Q: What chemical problem does this site pose?

A: The target, a DUF3024 domain-containing protein from Alphaproteobacteria, mixes exposed hydrophobic side chains with many acidic ones. A binder must cover the greasy patches without stranding carboxylates away from water or polar partners. All structures and outcomes here are computed, not measured.

Q: The target sequence is: MYDLRMLYDETVARIEAFDDANGGGVGSYKNKGSCHLYLLETEAPIARLKPTGNGDEVRLGYWSHRRKWEDIDDMGGVVMPLDDALEFIANEAIFWTWT

The starting antibody Fv is: VH: QVQLVQSGAEVKKPGSSVKVSCKASGGTFSVHLLSWVRQAPGQGLEWMGWIIPINGITNYAQKFQGRVIITADESSNTAYMELNSLKSEDTAVYYCAKKEPSFSSSGSGSGYRFKIIWGQGTMVTVSS VL: DIVLTQTPLSLPVSLGDQASISCRSSQSLLGVLGNTLLHWYLQKPGQSPKLLIYKVSDRASGVPDRFSGSGSGTDFTLKISRVEAEDLGVYFCSQDQPTTPTTFGAGTKLELK

Predicted starting complex, target first:
Amino acid sequence: MYDLRMLYDETVARIEAFDDANGGGVGSYKNKGSCHLYLLETEAPIARLKPTGNGDEVRLGYWSHRRKWEDIDDMGGVVMPLDDALEFIANEAIFWTWT
Amino acid sequence: QVQLVQSGAEVKKPGSSVKVSCKASGGTFSVHLLSWVRQAPGQGLEWMGWIIPINGITNYAQKFQGRVIITADESSNTAYMELNSLKSEDTAVYYCAKKEPSFSSSGSGSGYRFKIIWGQGTMVTVSS
Amino acid sequence: DIVLTQTPLSLPVSLGDQASISCRSSQSLLGVLGNTLLHWYLQKPGQSPKLLIYKVSDRASGVPDRFSGSGSGTDFTLKISRVEAEDLGVYFCSQDQPTTPTTFGAGTKLELK
């Protein structure tokens, strides 16, 4: 049952706004505090965004060849503010290999 | 500073194979596409394929499917392109290229930027 | 594969002219999560290509503002407001949408009349 007051999440809302401004086609959902992006057309996984608790900073994960979510593990993981993360996801093929 | 350095020029006979190396220094290697592109003398650019080094996933242009093998070695930050069953029409300069992202901290919204870094090119000549 | 068609293939100019180069794709480059990964390169003789414009309209670092890119969907344009001698060479458009093979236009040679 969809109720905006019960499902509102600022991170999810920002992701949806970014997607809407950029042609649409990406779904998102929260699971245990992480946001997961997927392609609406195929349900293929795109990215996992795990809030660090520091502002809007997120840690990025990809759907790996081992069929699970993995953090991008450079120097303890790739973290960045949400808007930078969305641009990074959009521009990096590692997030699109299953779509 | 990200830099891509390729192996030296090669002269090959028809029917043989060539393997060109591309070593990355500076920046990140494992998570970004590394592409191979060639240019025959007086011709345009022709994409051959790419690899994502961290998981070894490749995508090859249909023209080269079955003749090209792209690999990467994360321990040495080096990618390789091997082209088999060489013909005279494979005479070209072979380039590697990769995206190098950077972030600016100015203003609202994203500071995401990128460069595309090209290797210096490797001339491969195929002649009898 | 996405075909990129550049026009013209040769563009004779005088220094100080405005130049305009077209790149048309065989299918829309409007991608999911919003990036149209259409780029422009300049290649001078004996050199690797150099990125000028990425994502349709963003100038690469160090590229003068006389270069501008525009377009959407299938039709894209590179403009040079006042051609200088250093701008001569071959211009390529490219697309590298993440779910398709990368392709290049055939090139446009910008040369003196």
């Amino acid at each position: 049952m969809y109720d905006l007051r019960m499902l509102y999440d600022e991170t999810v809302a920002r992701i949806e706004a970014f997607d809407d401004a950029n042609g649409g086609g990406v779904g998102s959902y929260k699971n245990k505090g992480s946001c997961h992006l997927y392609l609406l057309e195929t349900e293929a996984p795109i990215a996992r965004l795990k809030p660090t608790g520091n502002g809007d900073e997120v840690r990025l994960g990809y759907w790996s060849h081992r069929r699970k979510w993995e953090d991008i593990d450079d120097m303890g993981g790739v973290v960045m503010p949400l808007d930078d993360a969305l641009e990074f996801i959009a521009n990096e093929a590692i997030f699109w290999t299953w779509t | 500073q990200v830099q891509l350095v390729q192996s030296g020029a090669e002269v090959k006979k028809p029917g043989s194979s060539v393997k060109v190396s591309c070593k990355a220094s500076g920046g990140t290697f494992s998570v970004h596409l590394l592409s191979w592109v060639r240019q025959a003398p007086g011709q345009g650019l022709e994409w051959m394929g790419w690899i994502i080094p961290i998981n070894g996933i490749t995508n090859y242009a249909q023209k080269f499917q079955g003749r090209v093998i792209i690999t990467a070695d994360e321990s040495s930050n080096t990618a390789y392109m091997e082209l088999n069953s060489l013909k005279s029409e494979d005479t070209a300069v072979y380039y590697c290229a990769k995206k190098e992202p950077s972030f600016s901290s100015s203003g609202s919204g994203s500071g995401y930027r990128f460069k595309i870094i090209w290797g210096q090119g490797t001339m491969v000549t195929v002649s009898s | 594969d996405i075909v990129l068609t550049q026009t013209p293939l040769s563009l004779p100019v005088s220094l100080g002219d405005q130049a305009s180069i077209s790149c048309r794709s065989s299918q829309s480059l409007l991608g999911v999560l919003g990036n149209t990964l259409l780029h422009w390169y300049l290649q001078k003789p004996g050199q690797s290509p150099k990125l000028l414009i990425y994502k349709v309209s963003d100038r690469a670092s160090g590229v003068p503002d006389r270069f501008s890119g525009s377009g959407s969907g299938t039709d894209f344009t590179l403009k040079i407001s006042r051609v200088e001698a250093e701008d001569l060479g071959v211009y390529f458009c490219s697309q590298d949408q993440p779910t398709t093979p990368t392709t290049f236009g055939a090139g446009t040679k910008l040369e003196l009349k």

How are residues named?

A: Numbering is sequential along each chain. Binder residues are marked heavy or light; unmarked residues are the target's. Each trial is compared with the parent, the best design so far.

Q: What does heavy H32Y + heavy G109H + heavy F114E do?

A: Heavy H32 lies against target F88 and hydrogen-bonds to E92, while heavy G109 grazes D83 and heavy F114 grazes N91. Predicted affinity holds level. The tyrosine covers F88 and E92 without the hydrogen bond, the new histidine finds no steady partner, and the glutamate brings like charge near E92.

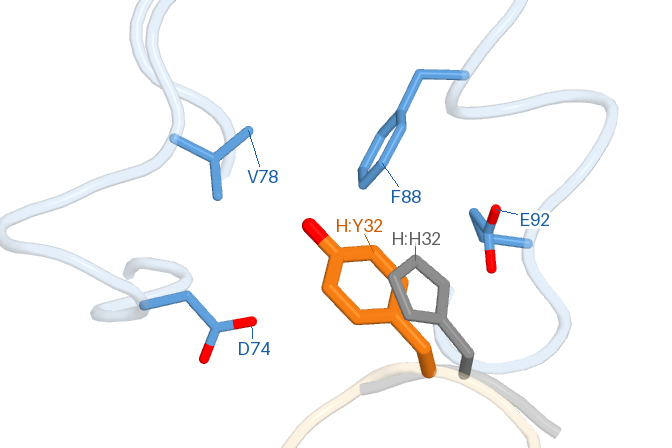
Heavy H32Y near target F88 and E92, with the old side chain gray, the new one orange and target residues blue. In every panel, a dashed line is a polar contact in that particular model; a bond that most other predictions lack is treated as absent in the text.

Q: What about heavy G109N + heavy Y112P + light L33Y?

A: Heavy G109 skims D83. Heavy Y112, in CDR-H3, rests on helical E87, F88 and N91 and hydrogen-bonds to E92. Light L33, in CDR-L1, nestles among F18, D19, V26, A90 and W96. Predicted affinity falls sharply, and no reliable binding arrangement emerges. Losing the heavy Y112 ring is a plausible cause, though any of the three could contribute.

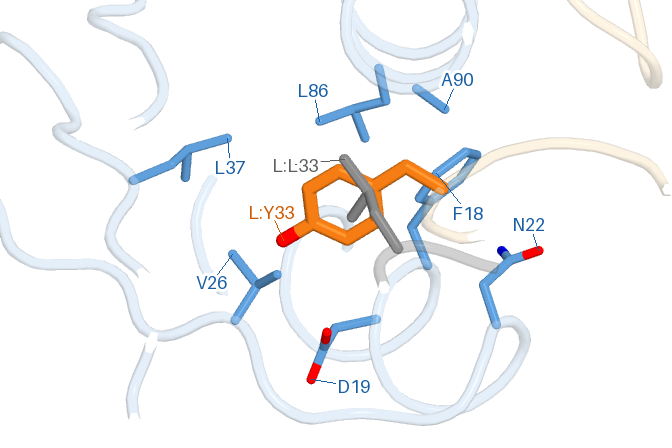
Light L33Y with target F18, V26 and A90.

Q: And heavy V31N + heavy F103I + light K55Y?

A: Heavy V31 contacts I72 and I94, heavy F103 contacts M80 and D84, and light K55 forms a salt bridge with E87. The modelled interface is about as good as before. The asparagine adds hydrogen bonds to the D73 and D74 backbone, the isoleucine keeps both neighbours, and the tyrosine hydrogen-bonds to N91. These bonds may merely offset the lost salt bridge.

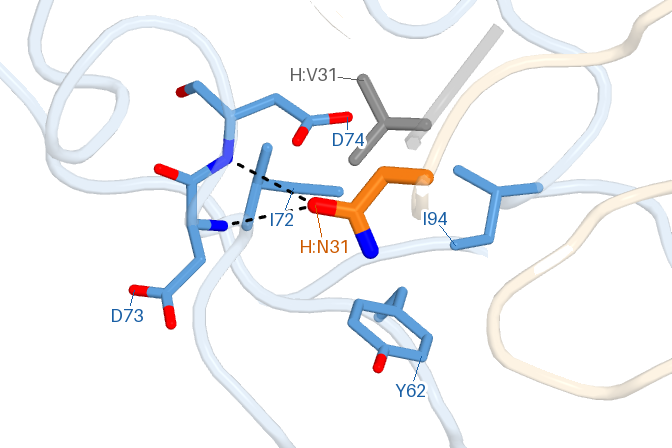
Heavy V31N beside target I72, D73 and D74.

Q: How does heavy V31L + heavy K99S + light L37Y fare?

A: Heavy V31 touches I72 and I94, heavy K99 hydrogen-bonds to the N91 backbone, and light L37 brushes N91. Predicted affinity barely moves. The leucine swaps I94 for F88, the serine loses the lysine's bond, and heavy Y112 loses its bond to E92. The new tyrosine's hydrogen bond to the A90 backbone perhaps compensates.

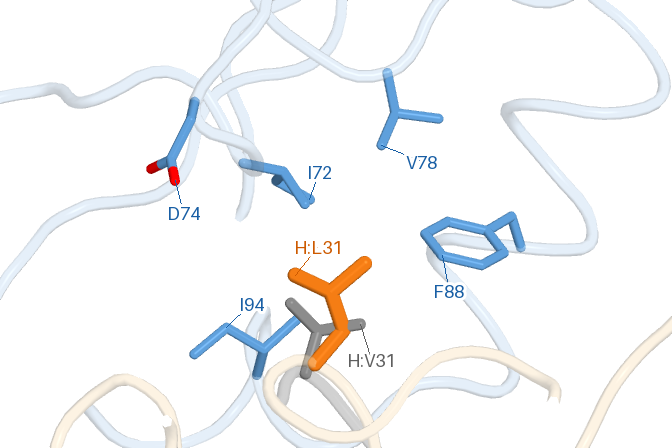
Heavy V31L among target I72, F88 and I94.

Q: What follows from heavy N55D + heavy P101M + light L33I?

A: Heavy N55 leans on H65, heavy P101 on F88, and light L33 on the patch around F18. Expected binding stays similar. The aspartate hydrogen-bonds to H65 and the methionine keeps F88, but the isoleucine gives up D19 and A90 while gaining a backbone bond to N22. Gains and losses may cancel.

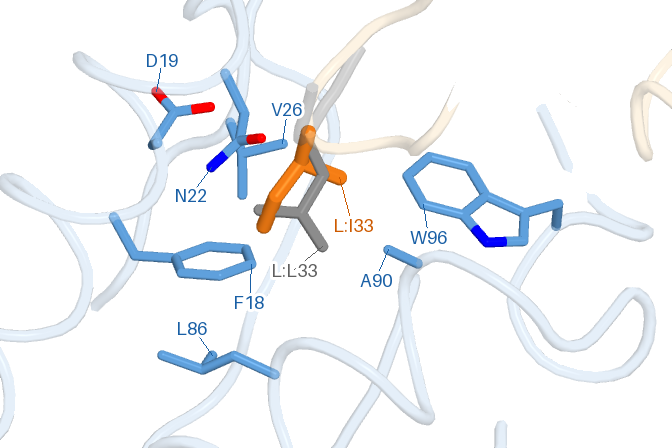
Light L33I near target F18, V26 and W96.

Q: Take heavy F114L + light L37F + light P98Q.

A: Heavy F114 and light L37 just reach N91, and light P98, in CDR-L3, sits against W96. The modelled interface is essentially no better or worse. The leucine has no lasting contact, the phenylalanine meets N91, and the glutamine keeps W96 while bonding to the A90 backbone. That bond may only repay the cost of shedding water.

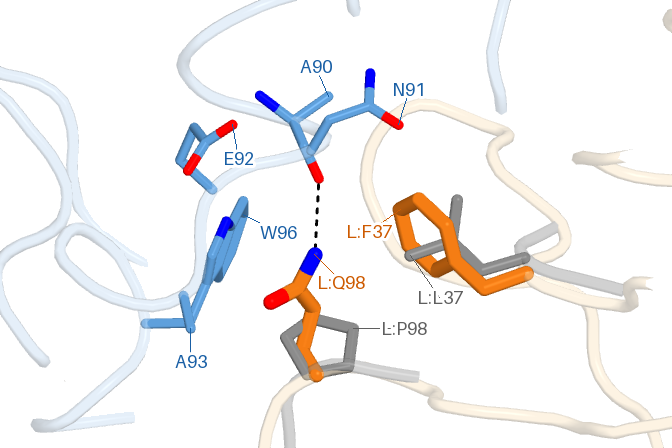
Light P98Q and light L37F near target A90, N91 and W96.

Q: What does heavy F114Q do alone?

A: The phenylalanine has only a glancing contact with N91. The mutant is expected to be a weaker binder. The glutamine grazes N91 too, and heavy Y112 loses its bond to E92. That bond also disappears in an earlier, neutral trial, so the contacts leave this result unexplained.

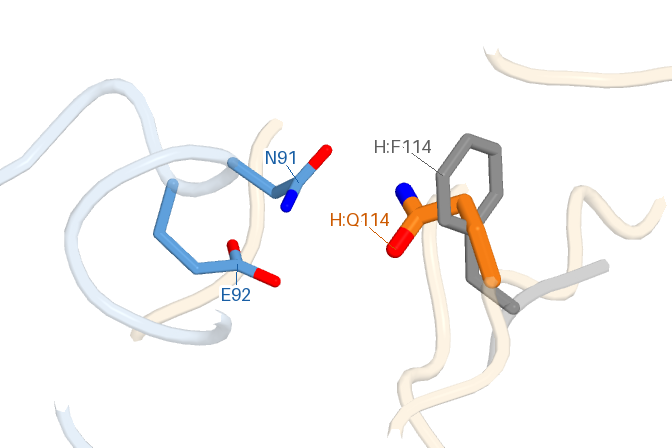
Heavy F114Q near target N91 and E92.

Q: And heavy I52L + heavy K99Y + light L37F?

A: Heavy I52, in CDR-H2, covers A93 and I94, heavy K99 bonds to the N91 backbone, and light L37 skims N91. The modelled interface deteriorates. The leucine loses A93, the tyrosine finds no steady partner, and the phenylalanine meets N91. Since light L37F appears in a neutral trial, the heavy mutations are likelier causes.

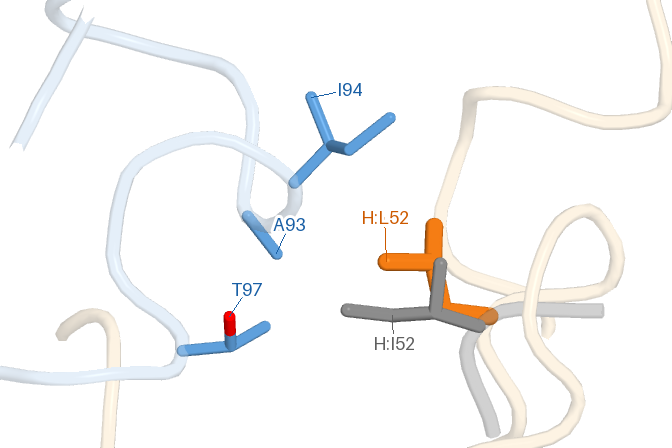
Heavy I52L beside target A93 and I94.

Q: What happens with heavy L33A?

A: This CDR-H1 leucine presses on A93. Predicted affinity rises, and the mutant becomes the parent. The alanine hardly reaches A93, but heavy I57 gains W98 and light L37 settles against N91. Removing bulk probably lets the surrounding loops seat closer.

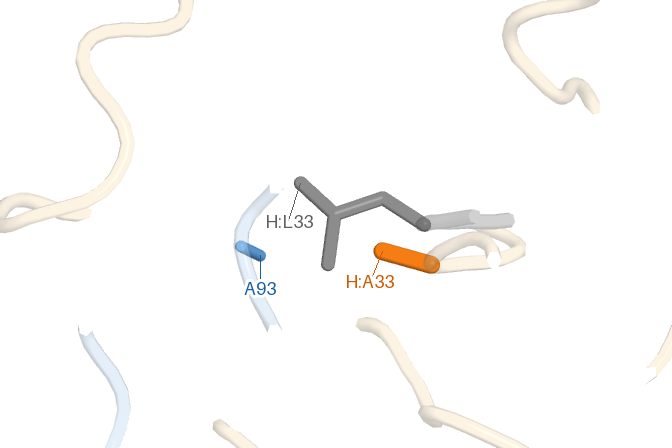
Heavy L33A facing target A93.

Q: What about heavy G111E + heavy F114M + light P98V?

A: Heavy G111 hydrogen-bonds to D84 through its backbone, heavy F114 brushes N91, and light P98 contacts W96. Predicted affinity falls. The methionine meets N91 and the valine adds N91 and A93, but the glutamate loses the glycine's bond. An acid beside D84 may be unwelcome, or the loop may need glycine's flexibility.

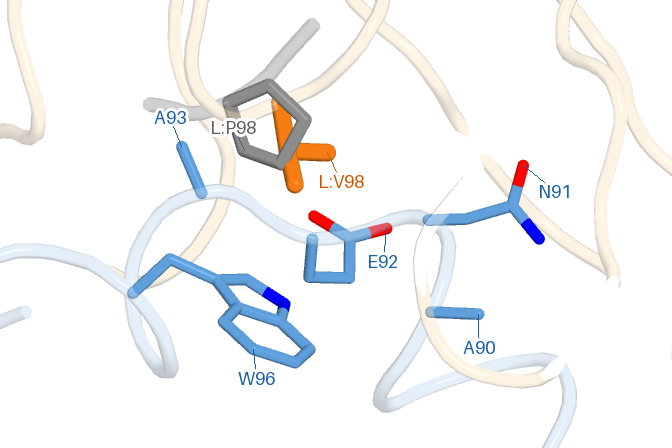
Light P98V near target N91, A93 and W96.

Q: Consider heavy A33G + heavy F103N + light T99S.

A: Heavy A33 grazes A93, heavy F103 covers M80 and D84, and light T99 touches W96. A weaker binder is expected. The serine hydrogen-bonds to target T99 and the W96 backbone, but the glycine and asparagine have no steady contacts, and heavy S110 loses its bond to D84. Uncovering hydrophobic M80 may be costly, since isoleucine retains that contact in a neutral trial.

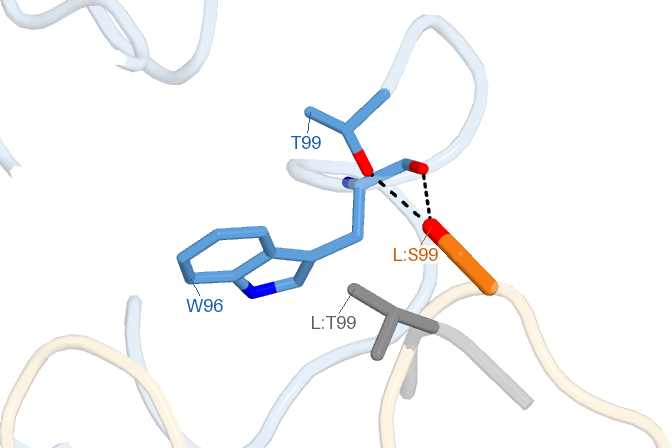
Light T99S with target W96 and T99.

Q: How does heavy T28I + heavy G111P + light V32I fare?

A: Heavy T28 skims D74 and M75, heavy G111 bonds to D84, and light V32 contacts target L39 and W96. The modelled interface deteriorates. The heavy isoleucine meets D74 and the light one keeps its neighbours, but heavy positions 110 and 111 both lose their bonds to D84. Proline lacks a backbone NH and stiffens the loop, making it the likeliest cause.

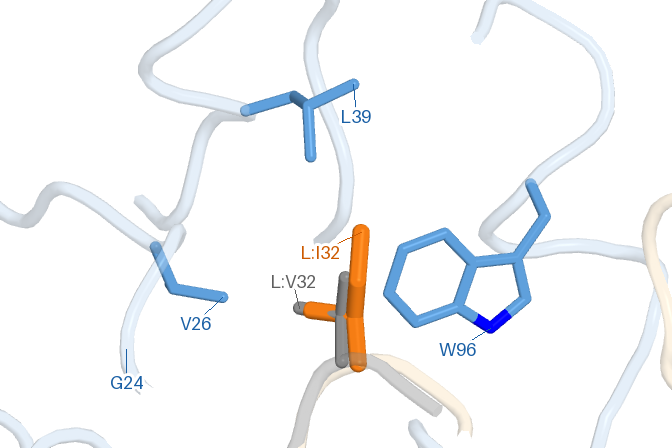
Light V32I near target L39 and W96.

Q: And heavy S30N?

A: The serine's backbone hydrogen-bonds to D74. Predicted affinity is about unchanged. Asparagine keeps the bond, presumably because it does not depend on the side chain.

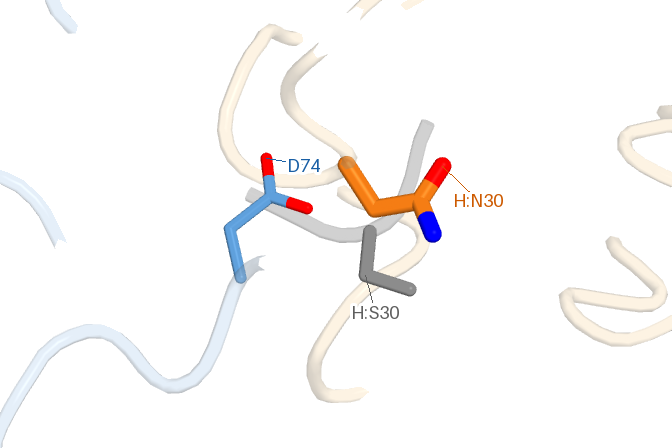
Heavy S30N beside target D74.

Q: What does heavy N55D + light N35G + light P98L do?

A: Heavy N55 touches H65, light N35 touches A90, and light P98 touches W96. The modelled interface improves, and all three are carried forward. The aspartate hydrogen-bonds to the side chain and backbone of H65, the glycine leaves A90, and the leucine spans N91, E92, A93 and W96. Polar pairing and broader packing may both help, though no mutation is isolated and heavy N55D also appears in a neutral trial.

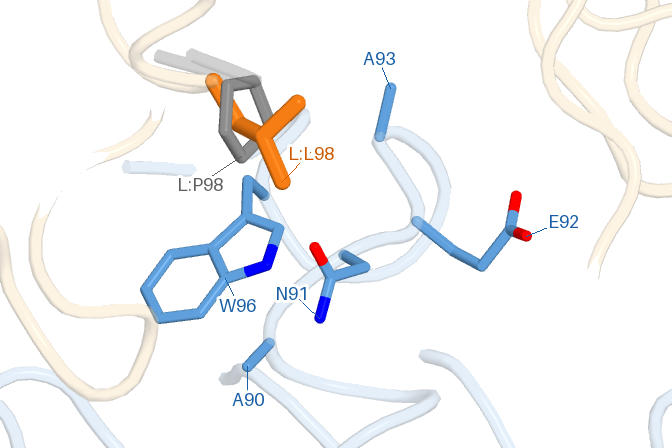
Light P98L with target N91, E92, A93 and W96.

Q: What about heavy Y112E?

A: The tyrosine lies across E87, F88 and N91. Predicted affinity drops steeply. The glutamate makes no steady contact, and heavy S110 loses D83 and D84. Replacing a broad ring with negative charge beside an acidic helix probably both removes packing and repels the loop.

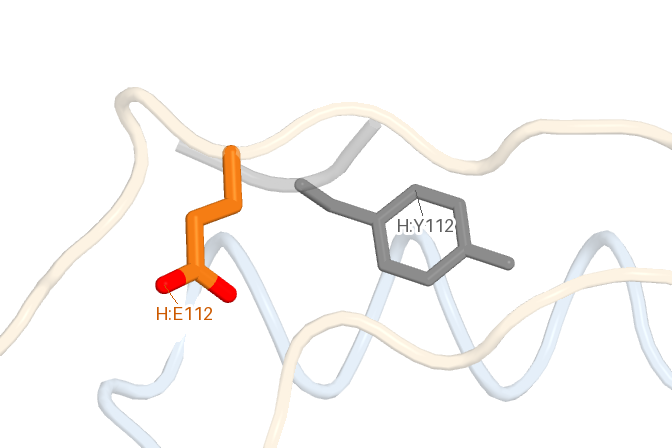
Heavy Y112E, with the old binder laid onto the new pose and no target residue close enough to draw.

Q: And heavy T28M + heavy I54L + light L33F?

A: Heavy T28 contacts M75, heavy I54 skims Y62, D73 and I94, and light L33 occupies the F18 patch. This is expected to be a stronger binder and becomes the parent. The methionine reaches D74, M75 and F88, and the leucine lies against Y62 and I72. The phenylalanine keeps the old contacts and adds target L37, L86 and I89. Fuller hydrophobic coverage probably helps, but the credit cannot be divided.

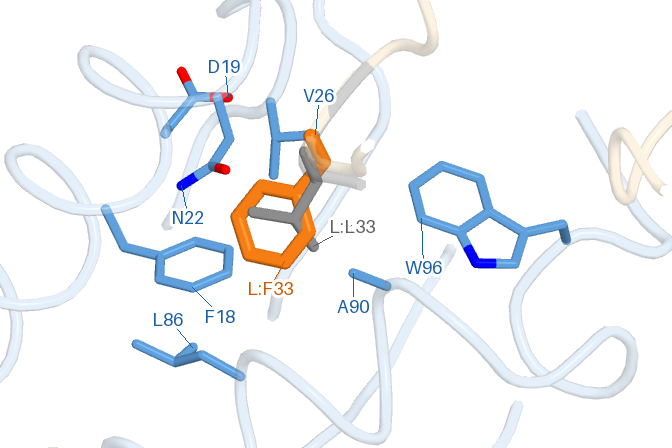
Light L33F among target F18, V26, L86 and W96.

Q: Which design is best overall?

A: That one, carrying heavy T28M + heavy L33A + heavy I54L + heavy N55D + light L33F + light N35G + light P98L. Its interface is confidently modelled, and its predicted affinity is far above the start's.

Its sequence is: VH: QVQLVQSGAEVKKPGSSVKVSCKASGGMFSVHALSWVRQAPGQGLEWMGWIIPLDGITNYAQKFQGRVIITADESSNTAYMELNSLKSEDTAVYYCAKKEPSFSSSGSGSGYRFKIIWGQGTMVTVSS VL: DIVLTQTPLSLPVSLGDQASISCRSSQSLLGVFGGTLLHWYLQKPGQSPKLLIYKVSDRASGVPDRFSGSGSGTDFTLKISRVEAEDLGVYFCSQDQLTTPTTFGAGTKLELK

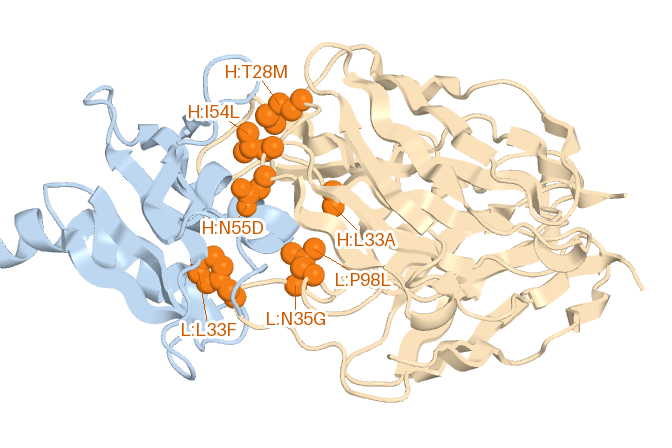
The final complex, with the target pale blue, the binder pale orange and side chains differing from the start as orange spheres.

Q: What does this target want from a binder?

A: The predictions favor tyrosine at heavy 112, across the helix bearing F88, and a small alanine at heavy 33, opposite A93. Evidence from combined mutations is less certain, but supports phenylalanine at light 33 in the F18 patch, leucine at light 98 by W96, and hydrophobic side chains at heavy 28, 52, 54 and 103. Polar residues fit where they have partners: heavy D55 with H65, heavy H32 with E92, heavy S110 with D84 and light K55 with E87.

The predictions argue against glutamate or proline in place of heavy G111 or heavy Y112, against glutamine at heavy 114, and against leaving M80 uncovered. Extra hydrogen bonds alone do not reliably raise predicted affinity.